User: The target is a helix-turn-helix domain-containing protein from Gammaproteobacteria.

Target sequence: MSNQESYLRLLSESGLTQAQSAELITAVTQRPCSVRTVRSWLADSTKPSARPCPDWAIAALTKGITELSNT

Starting antibody Fv: VH: EVQLQQSGAELVKPGASVKLSCTASGFDITELNMHWVKQRPEKGLEWIGRIYALLDIAKYDPKFQDKATITADTSSNTAYLQLSSLTSEDTAVYYCAGETDEGFAYWGQGTTLTVSS VL: DIQMTQSPASLSASVGETVTITCRASGNVLNWVAWYQQKQGKSPQLLVYNANNLADGVPSRFSGSGSGTQYSLKINSLQPEDFGSYYCQHSAGLRITFGGGTKLEIK

Here is the predicted structure of the unmutated complex.
């Protein structure tokens, strides 16, 4: 499963929007993550705006979702 | 330009099932979560659940897990709410809504369901 | 499981007045709070998202504020078209929850 597919599945399972996932990643990593960056990770690979979704984004989003579930 | 068009009013008997529809125009339902909301006057707005149509993943409020089934048909750009084992408690207006980064920005006009013997 | 306790349940006010509706979350909701207006016989419409952002097309007399567990919708200089029902919503996470609503009536 690609990181893009993993990211989309995390959104679907959690119900977070792309903007909310960027906010959660920011909270987890303590570094800015914009919704524009998330959109670039999820863009069709043929588009010039597309960027590979990094492993750390999957880890950060997973951690943030887990922490939301524990509250 | 964006529109969610819901199916027409339903009058059904207790114990039956019904399937309500919500057809989107002006956007692709695979781009966002589609939600269903129940409204009875005494209860206000109640969230039923959502579907992420691209992956066919639906999630429900626990109160509706044994009542509702949310599905989507991406080829017709339509979300569905099926309600089973209908009782008088299911009499309500049902809304579909599309969730953008700005919350539930798109709403259908509502479908009135009346469950009456 | 976040509950949203909205108050007051009903409110009477005159055109030109300023009113405030409040919503208390049972836990920290990270400013993921939205506000909706619903006029009689119509669908809800989004007014405010993420606690304090106005949705497109919403008049500037509406504003949202709050953090943590306390959130407010303020309507300055009420207009005749502002009367109706208002709902807060916890707008993220595994479950979406709405406040009980506030019916705003003309005095």
């Amino acid at each position: 499963m690609s990181n893009q597919e993993s990211y989309l599945r995390l959104l679907s399972e959690s119900g977070l929007t792309q903007a909310q996932s960027a906010e959660l990643i920011t909270a987890v990593t303590q570094r800015p993550c914009s919704v524009r960056t998330v959109r670039s990770w999820l863009a069709d690979s043929t588009k010039p705006s597309a960027r590979p979704c990094p492993d750390w984004a999957i880890a950060a989003l997973t951690k943030g979702i887990t922490e939301l579930s524990n509250t | 330009e964006v529109q969610l068009q819901q199916s027409g009013a339903e009058l059904v008997k207790p114990g039956a099932s019904v399937k309500l529809s919500c057809t989107a125009s002006g956007f692709d339902i695979t781009e966002l979560n589609m939600h269903w909301v129940k409204q009875r006057p005494e209860k206000g707005l109640e969230w039923i659940g959502r579907i992420y149509a691209l992956l066919d993943i639906a999630k429900y409020d626990p109160k509706f897990q044994d009542k509702a089934t949310i599905t989507a048909d991406t080829s017709s750009n339509t979300a569905y709410l099926q309600l089973s084992s209908l009782t008088s408690e299911d009499t309500a207006v049902y809304y579909c809504a599309g969730e953008t980064d700005e919350g539930f920005a798109y709403w259908g006009q509502g479908t009135t369901l009346t469950v009456s013997s | 499981d976040i509950q949203m306790t909205q108050s007051p349940a009903s409110l009477s006010a005159s055109v030109g007045e300023t009113v405030t509706i409040t919503c208390r979350a049972s836990g920290n909701v990270l400013n993921w709070v939205a506000w909706y207006q619903q006029k009689q016989g119509k669908s809800p419409q989004l007014l405010v998202y993420n606690a304090n952002n106005l949705a497109d097309g919403v008049p500037s007399r509406f504003s949202g504020s709050g953090s943590g567990t306390q959130y407010s919708l303020k309507i300055n200089s009420l207009q005749p078209e502002d009367f109706g029902s208002y709902y807060c919503q916890h707008s993220a996470g595994l479950r979406i929850t709405f406040g009980g609503g506030t019916k705003l009536e003309i005095k």

Structures and binding effects here are all computed predictions, not measurements. Numbering is sequential along each chain; H: and L: mark the antibody's heavy and light chains, and target residues have no prefix.

With the starting design as the reference, is L:Leu94 to Ile beneficial, detrimental or neutral?

Expert: Neutral, as predicted. Leucine in CDR-L3 rests against the target's Ser14, while isoleucine makes a backbone-to-backbone hydrogen bond with it. The similar side chains seem interchangeable here, and the reference stays.

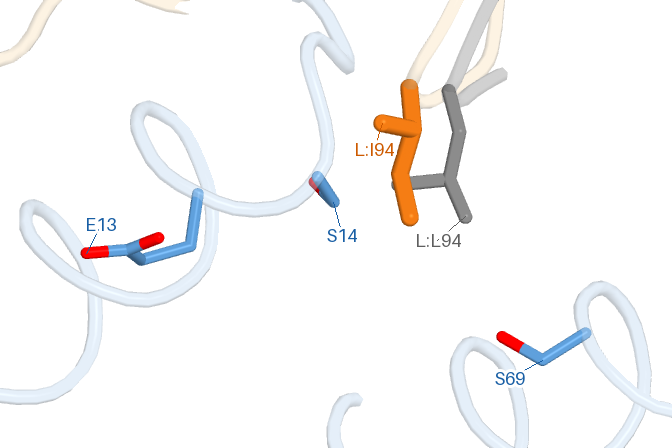
L:Leu94 to Ile near Glu13 and Ser14, with the old side chain gray, the new one orange and target residues blue. Dashes in these pictures mark polar contacts in a single prediction; only those that persist from model to model count as bonds in the text.

User: If H:Glu99 to Leu were built, would it beat the reference?

Expert: Probably not; they are predicted to be even. Both side chains pack against Thr17 from CDR-H3, so the charge appears dispensable. L:Ser91 gains a side-chain hydrogen bond to Gln20, without evident benefit.

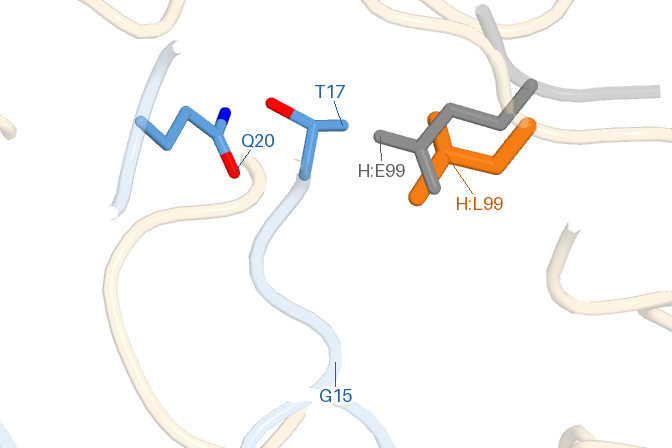
H:Glu99 to Leu with Gly15, Thr17 and Gln20.

User: How would H:Leu55 to Val, H:Asp101 to Glu and L:Ser91 to Asp change the interaction?

Expert: They are predicted to weaken it. In the reference, H:Leu55 in CDR-H2 covers Leu8 and Arg9, and the L:Ser91 backbone hydrogen-bonds to Gln20. H:Asp101 in CDR-H3 lies against Ala19, bonds to its backbone and forms a salt bridge with Arg39. The variant has no reliable pose, and the blame cannot be apportioned.

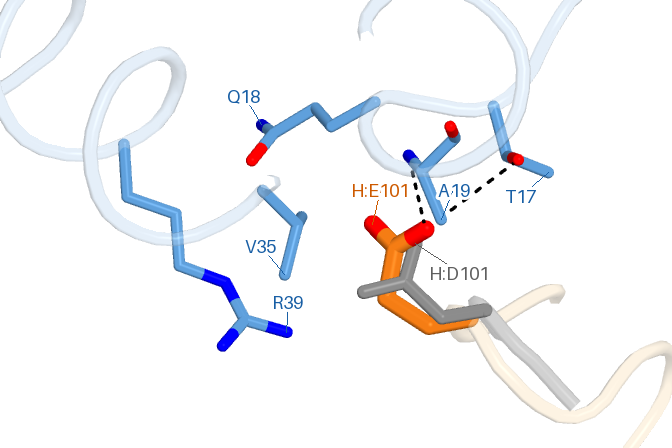
H:Asp101 to Glu with Thr17, Ala19 and Arg39.

User: What follows from H:Ala58 to Thr with H:Asp101 to Glu?

Expert: Decline, in predicted binding. H:Ala58 in CDR-H2 has no stable target contact, and the new binding position is uncertain. Both weakened variants contain the longer glutamate, which may fit this reference poorly, but neither isolates it.

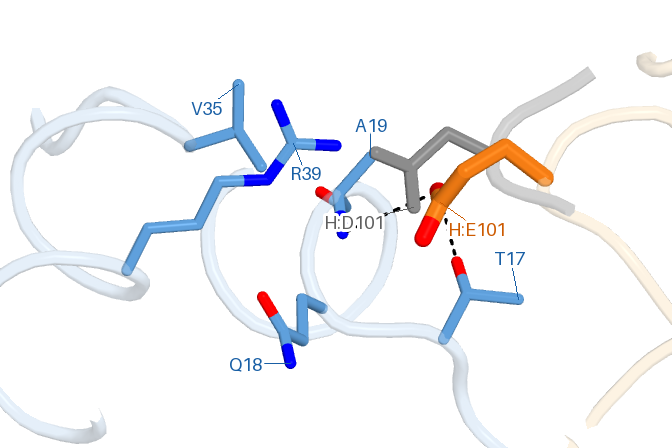
H:Asp101 to Glu beside Gln18, Ala19 and Arg39.

User: Are H:Leu54 to Thr, H:Lys59 to Tyr and H:Asp101 to Phe together expected to enhance or reduce affinity?

Expert: They are expected to reduce it greatly. H:Leu54 only grazes Leu8, but its CDR-H2 neighbour H:Lys59 forms a salt bridge with Glu13. Uncharged aromatics can replace neither that bridge nor the one from H:Asp101 to Arg39, which may explain why no dependable pose emerges.

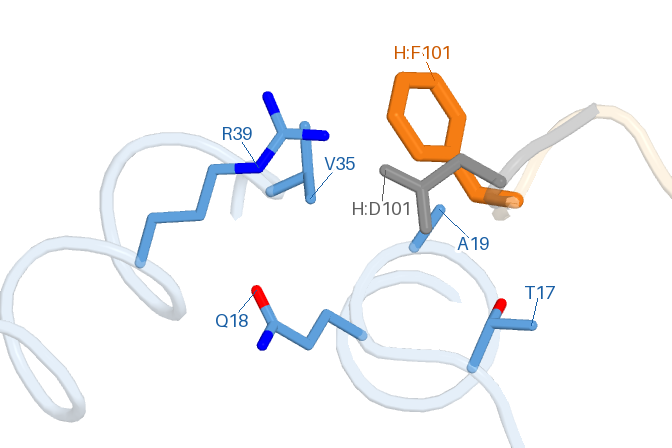
H:Asp101 to Phe laid onto the earlier design's pose, with Ala19 and Arg39.

User: Does H:Asn33 to Leu with L:Leu94 to Tyr do anything to binding?

Expert: Yes, predicted binding weakens sharply. H:Asn33 in CDR-H1 brushes Gly15, and L:Leu94 sits against Ser14. A greasy leucine or a bulky ring might not fit where the target's first helix ends, though the modelled complex is too uncertain to show that.

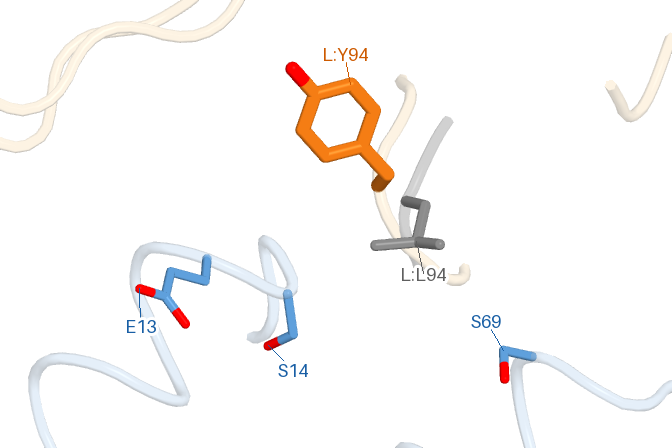
L:Leu94 to Tyr with Glu13, Ser14 and Ser69.

User: Which label fits H:Arg50 to Glu: beneficial, detrimental or neutral?

Expert: Detrimental, by a large predicted margin. This CDR-H2 arginine only skims Ser12 through Gly15, yet the variant cannot be placed reliably. Its positive charge may complement Glu13 and the backbone carbonyls at the helix end, which glutamate would repel.

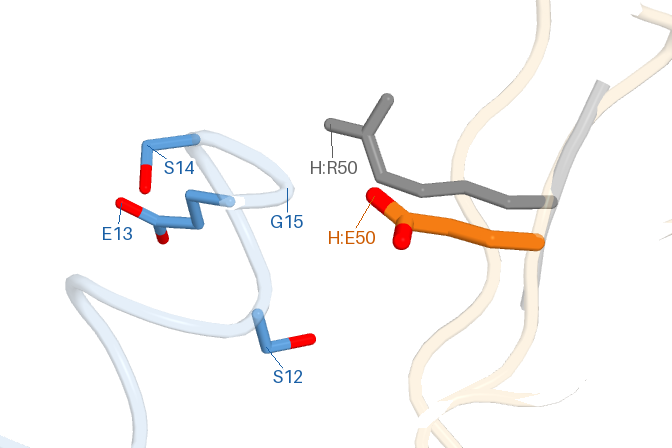
H:Arg50 to Glu with Ser12, Glu13, Ser14 and Gly15.

User: Would a variant with H:Arg50 to Ile, H:Asp101 to Gly and L:Gly93 to Arg beat the reference?

Expert: Probably not; it is predicted to fall far short, with no trustworthy pose. It removes the arginine by the helix end and the carboxylate facing Arg39. It also adds bulk in CDR-L3, where glycine lightly touches Ser14 and Gly15. Any of these could contribute.

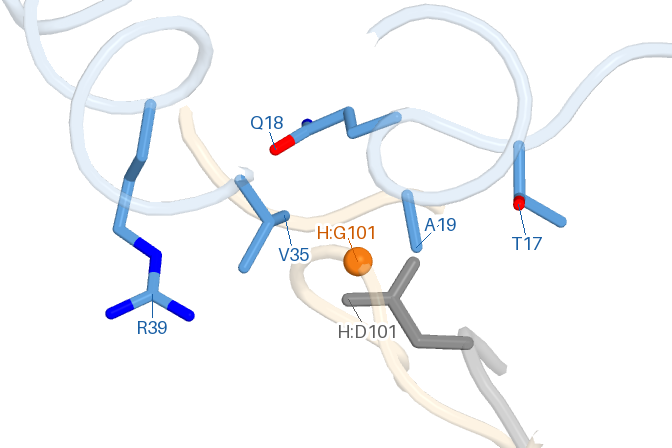
H:Asp101 to Gly with Thr17, Ala19 and Arg39.

User: How would H:Asn33 to Ser, H:Glu99 to Gln and L:Ala92 to Arg affect the interaction?

Expert: They would strengthen it greatly in the prediction, making this the new reference. L:Ala92 in CDR-L3 merely grazes Leu16 and Gln20, whereas arginine reaches the target's C-terminal end. It packs against Leu68 and hydrogen-bonds to the Leu68 backbone and to Thr71, through both backbone and side chain.

H:Ser33 gives up the faint Gly15 contact, and H:Gln99 still rests on Thr17. H:Asp101 adds a bond to the Gln18 backbone, and the L:Ser91 side chain bonds to Gln20. Arginine's reach is a plausible contributor, but no replacement is tested alone.

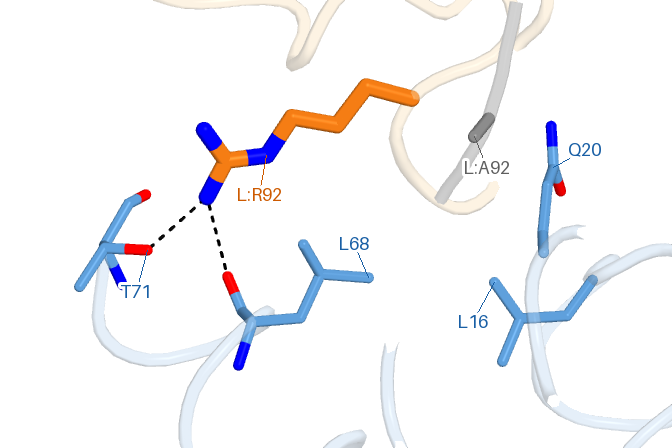
L:Ala92 to Arg with Leu16, Gln20, Leu68 and Thr71.

User: What verdict describes L:Ala55 to Glu with L:Leu94 to Ile?

Expert: Improvement, as computed, so both carry into the reference. Neither residue at L:55 in CDR-L2 holds a target contact, and L:Ile94 trades packing on Ser14 for glancing contact with Glu13 and Ser14. These contacts do not explain the gain. Isoleucine alone was neutral earlier, but on a different reference.

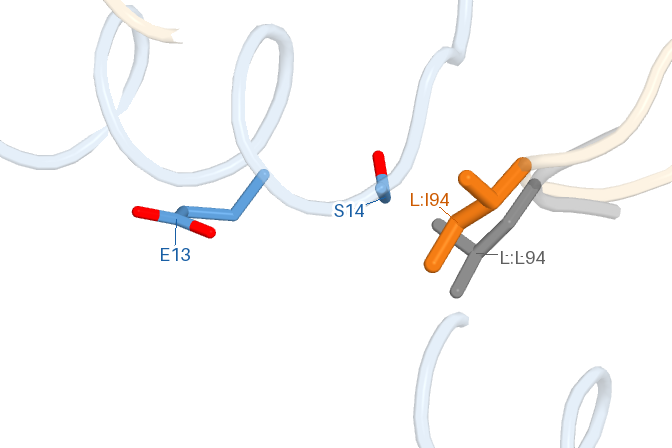
L:Leu94 to Ile with Glu13 and Ser14.

User: Is H:Tyr52 to His expected to enhance or reduce affinity?

Expert: It is expected to enhance it, and joins the reference. Tyrosine in CDR-H2 lies against Ser12 and Gly15, while histidine keeps only Ser12. The smaller polar ring may sit more comfortably by this turn, although no new contact accounts for the improvement.

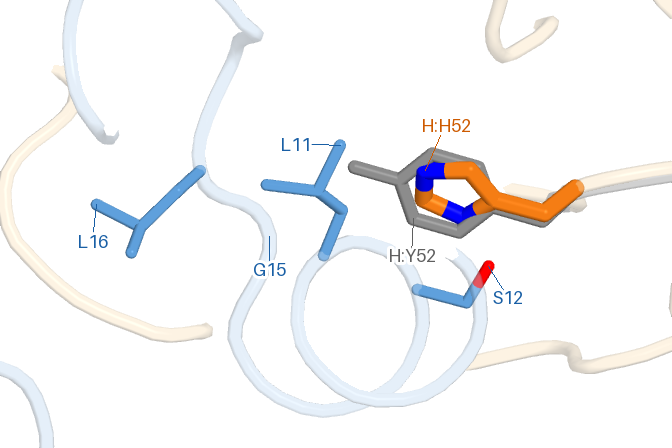
H:Tyr52 to His with Leu11, Ser12, Gly15 and Leu16.

User: Do H:Arg50 to Leu and L:Leu30 to Trp have any effect on binding?

Expert: Yes, they weaken predicted binding severely and leave the pose unresolved. L:Leu30 in CDR-L1 just reaches Leu68, and tryptophan could crowd that spot. However, every variant lacking H:Arg50 fares much worse, so losing its charge beside Ser12 through Gly15 may be enough.

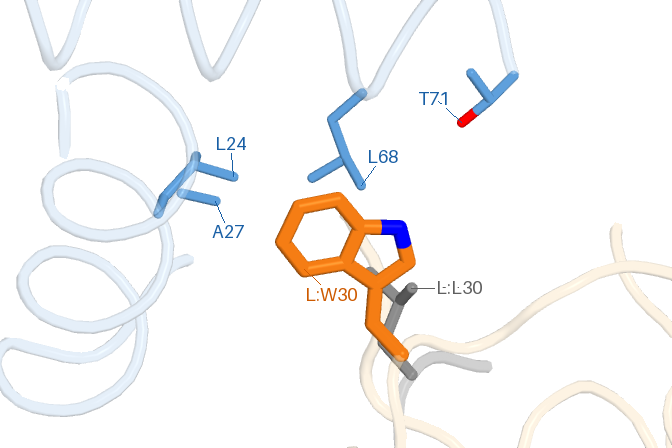
L:Leu30 to Trp with Leu24, Ala27, Leu68 and Thr71.

User: Would you label L:Trp32 to Asn beneficial, detrimental or neutral?

Expert: Strongly detrimental, in the prediction. This CDR-L1 tryptophan spans Leu16, Gln20, Glu23, Leu24 and Leu68, and hydrogen-bonds to Glu23. The asparagine variant has no settled pose, probably because a small amide cannot cover that leucine-rich patch as an indole ring does.

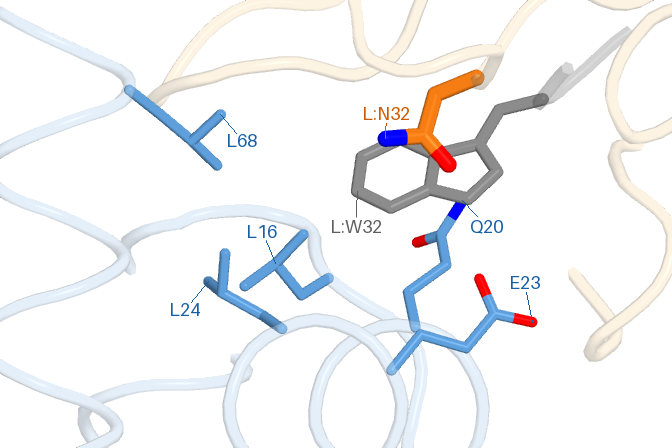
L:Trp32 to Asn with Leu16, Gln20, Glu23, Leu24 and Leu68.

User: If built, would H:Lys59 to Gly, L:Ser91 to Lys and L:Gly93 to Asp outperform the reference?

Expert: Probably not; predicted binding is far poorer, and the placement is unreliable. Glycine cannot form the Glu13 salt bridge. The other replacements put larger, charged groups where L:Ser91 bonds to Gln20 and L:Gly93 skims Ser14. Their separate costs are unknown.

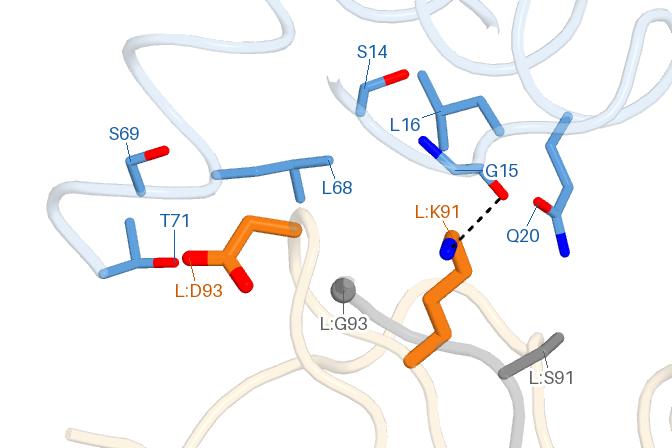
L:Ser91 to Lys and L:Gly93 to Asp with Ser14, Gly15, Leu16 and Gln20.

User: How would H:Asp101 to Glu with H:Phe104 to Leu alter the interaction?

Expert: They likely wouldn't change predicted binding, so the reference stays. Glutamate keeps aspartate's bonds to the Gln18 and Ala19 backbone and packs against Thr17 and Gln18, but loses the Thr17 hydrogen bond, Ala19 packing and Arg39 salt bridge. H:Gln99 also leaves Thr17, while H:Arg50 gains a bond to the Ser12 backbone, perhaps compensating. Neither residue at H:104 in CDR-H3 engages the target.

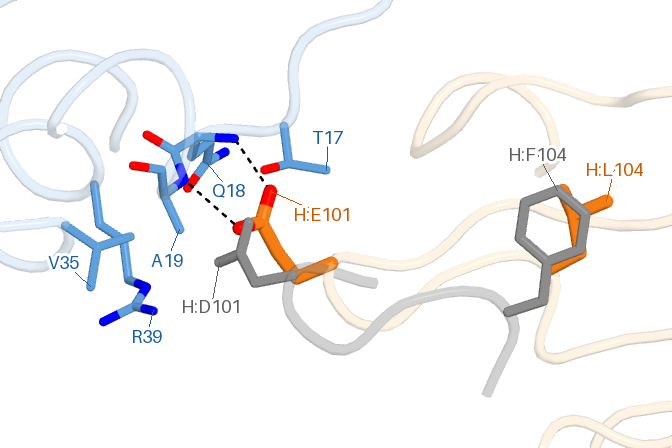
H:Asp101 to Glu, combined with H:Phe104 to Leu, near Thr17, Gln18, Ala19 and Arg39.

User: What is the binding consequence of H:Leu32 to Ile, H:Ala58 to Thr and H:Asp101 to Glu?

Expert: None, as predicted, and the reference is kept. H:32 in CDR-H1 and H:58 make no lasting target contact before or after. Glutamate again holds the Gln18 and Ala19 backbone without bridging to Arg39, and H:Gln99 loses Thr17. H:Arg50 bonds to the Ser12 and Glu13 backbone. The same H:58 and H:101 replacements hurt the starting design, so their effect appears to depend on the surrounding sequence.

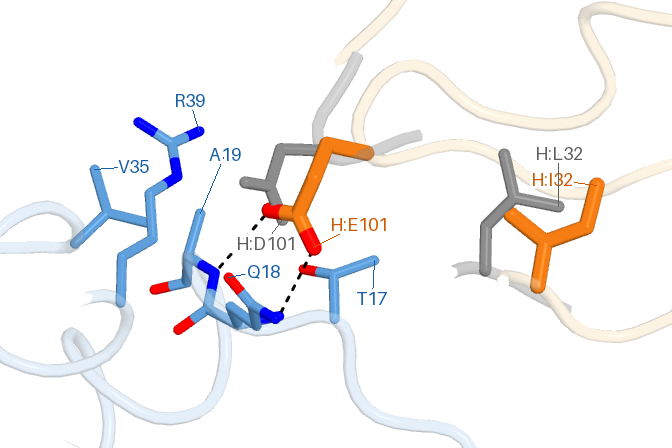
H:Asp101 to Glu, combined with H:Leu32 to Ile, near Thr17, Gln18, Ala19 and Arg39.

User: Which design is best overall, and what does this target want?

Expert: The best carries H:Ser33, H:His52, H:Gln99, L:Glu55, L:Arg92 and L:Ile94. Its modelled interface is confident, and it is predicted to bind far better than the start.

Final sequence: VH: EVQLQQSGAELVKPGASVKLSCTASGFDITELSMHWVKQRPEKGLEWIGRIHALLDIAKYDPKFQDKATITADTSSNTAYLQLSSLTSEDTAVYYCAGQTDEGFAYWGQGTTLTVSS VL: DIQMTQSPASLSASVGETVTITCRASGNVLNWVAWYQQKQGKSPQLLVYNANNLEDGVPSRFSGSGSGTQYSLKINSLQPEDFGSYYCQHSRGIRITFGGGTKLEIK

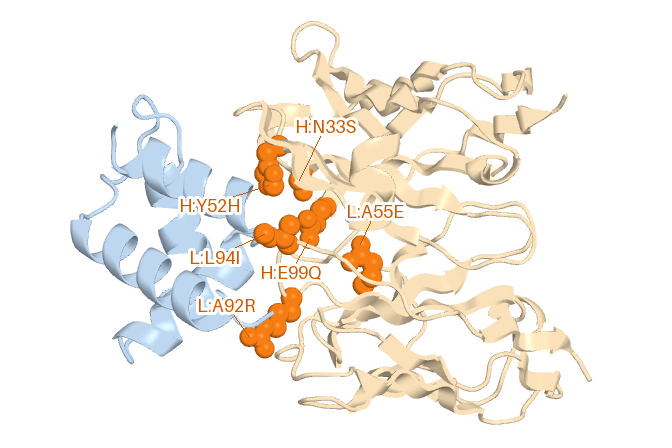
The whole final complex, with the target pale blue, the binder pale orange and side chains that differ from the start as orange spheres.

The predictions favor a broad aromatic at L:32, with tryptophan covering the leucine patch and bonding to Glu23. Beside it, they favor a small polar L:Ser91 for Gln20 and a long L:Arg92, which retains its Leu68 packing but not its hydrogen bonds in the final model.

Along the first helix, they favor positive charges at H:50 and H:59 near Glu13, aliphatic H:Leu55 against Leu8 and Arg9, H:Ile57 against Ser12 and Glu13, and a compact histidine at H:52. Leucine or isoleucine serves at L:94, and H:99 accepts varied side chains against Thr17. H:101 suits a carboxylate facing the Gln18 and Ala19 backbone, with aspartate the safer choice and the one that also pairs with Arg39.

The clearest things to avoid are reversing the H:Arg50 charge and shrinking L:Trp32 to a small polar residue. Removing the H:59 or H:101 charge, or enlarging L:30, L:91, L:93 or L:94, also accompanies predicted losses, though only in combinations.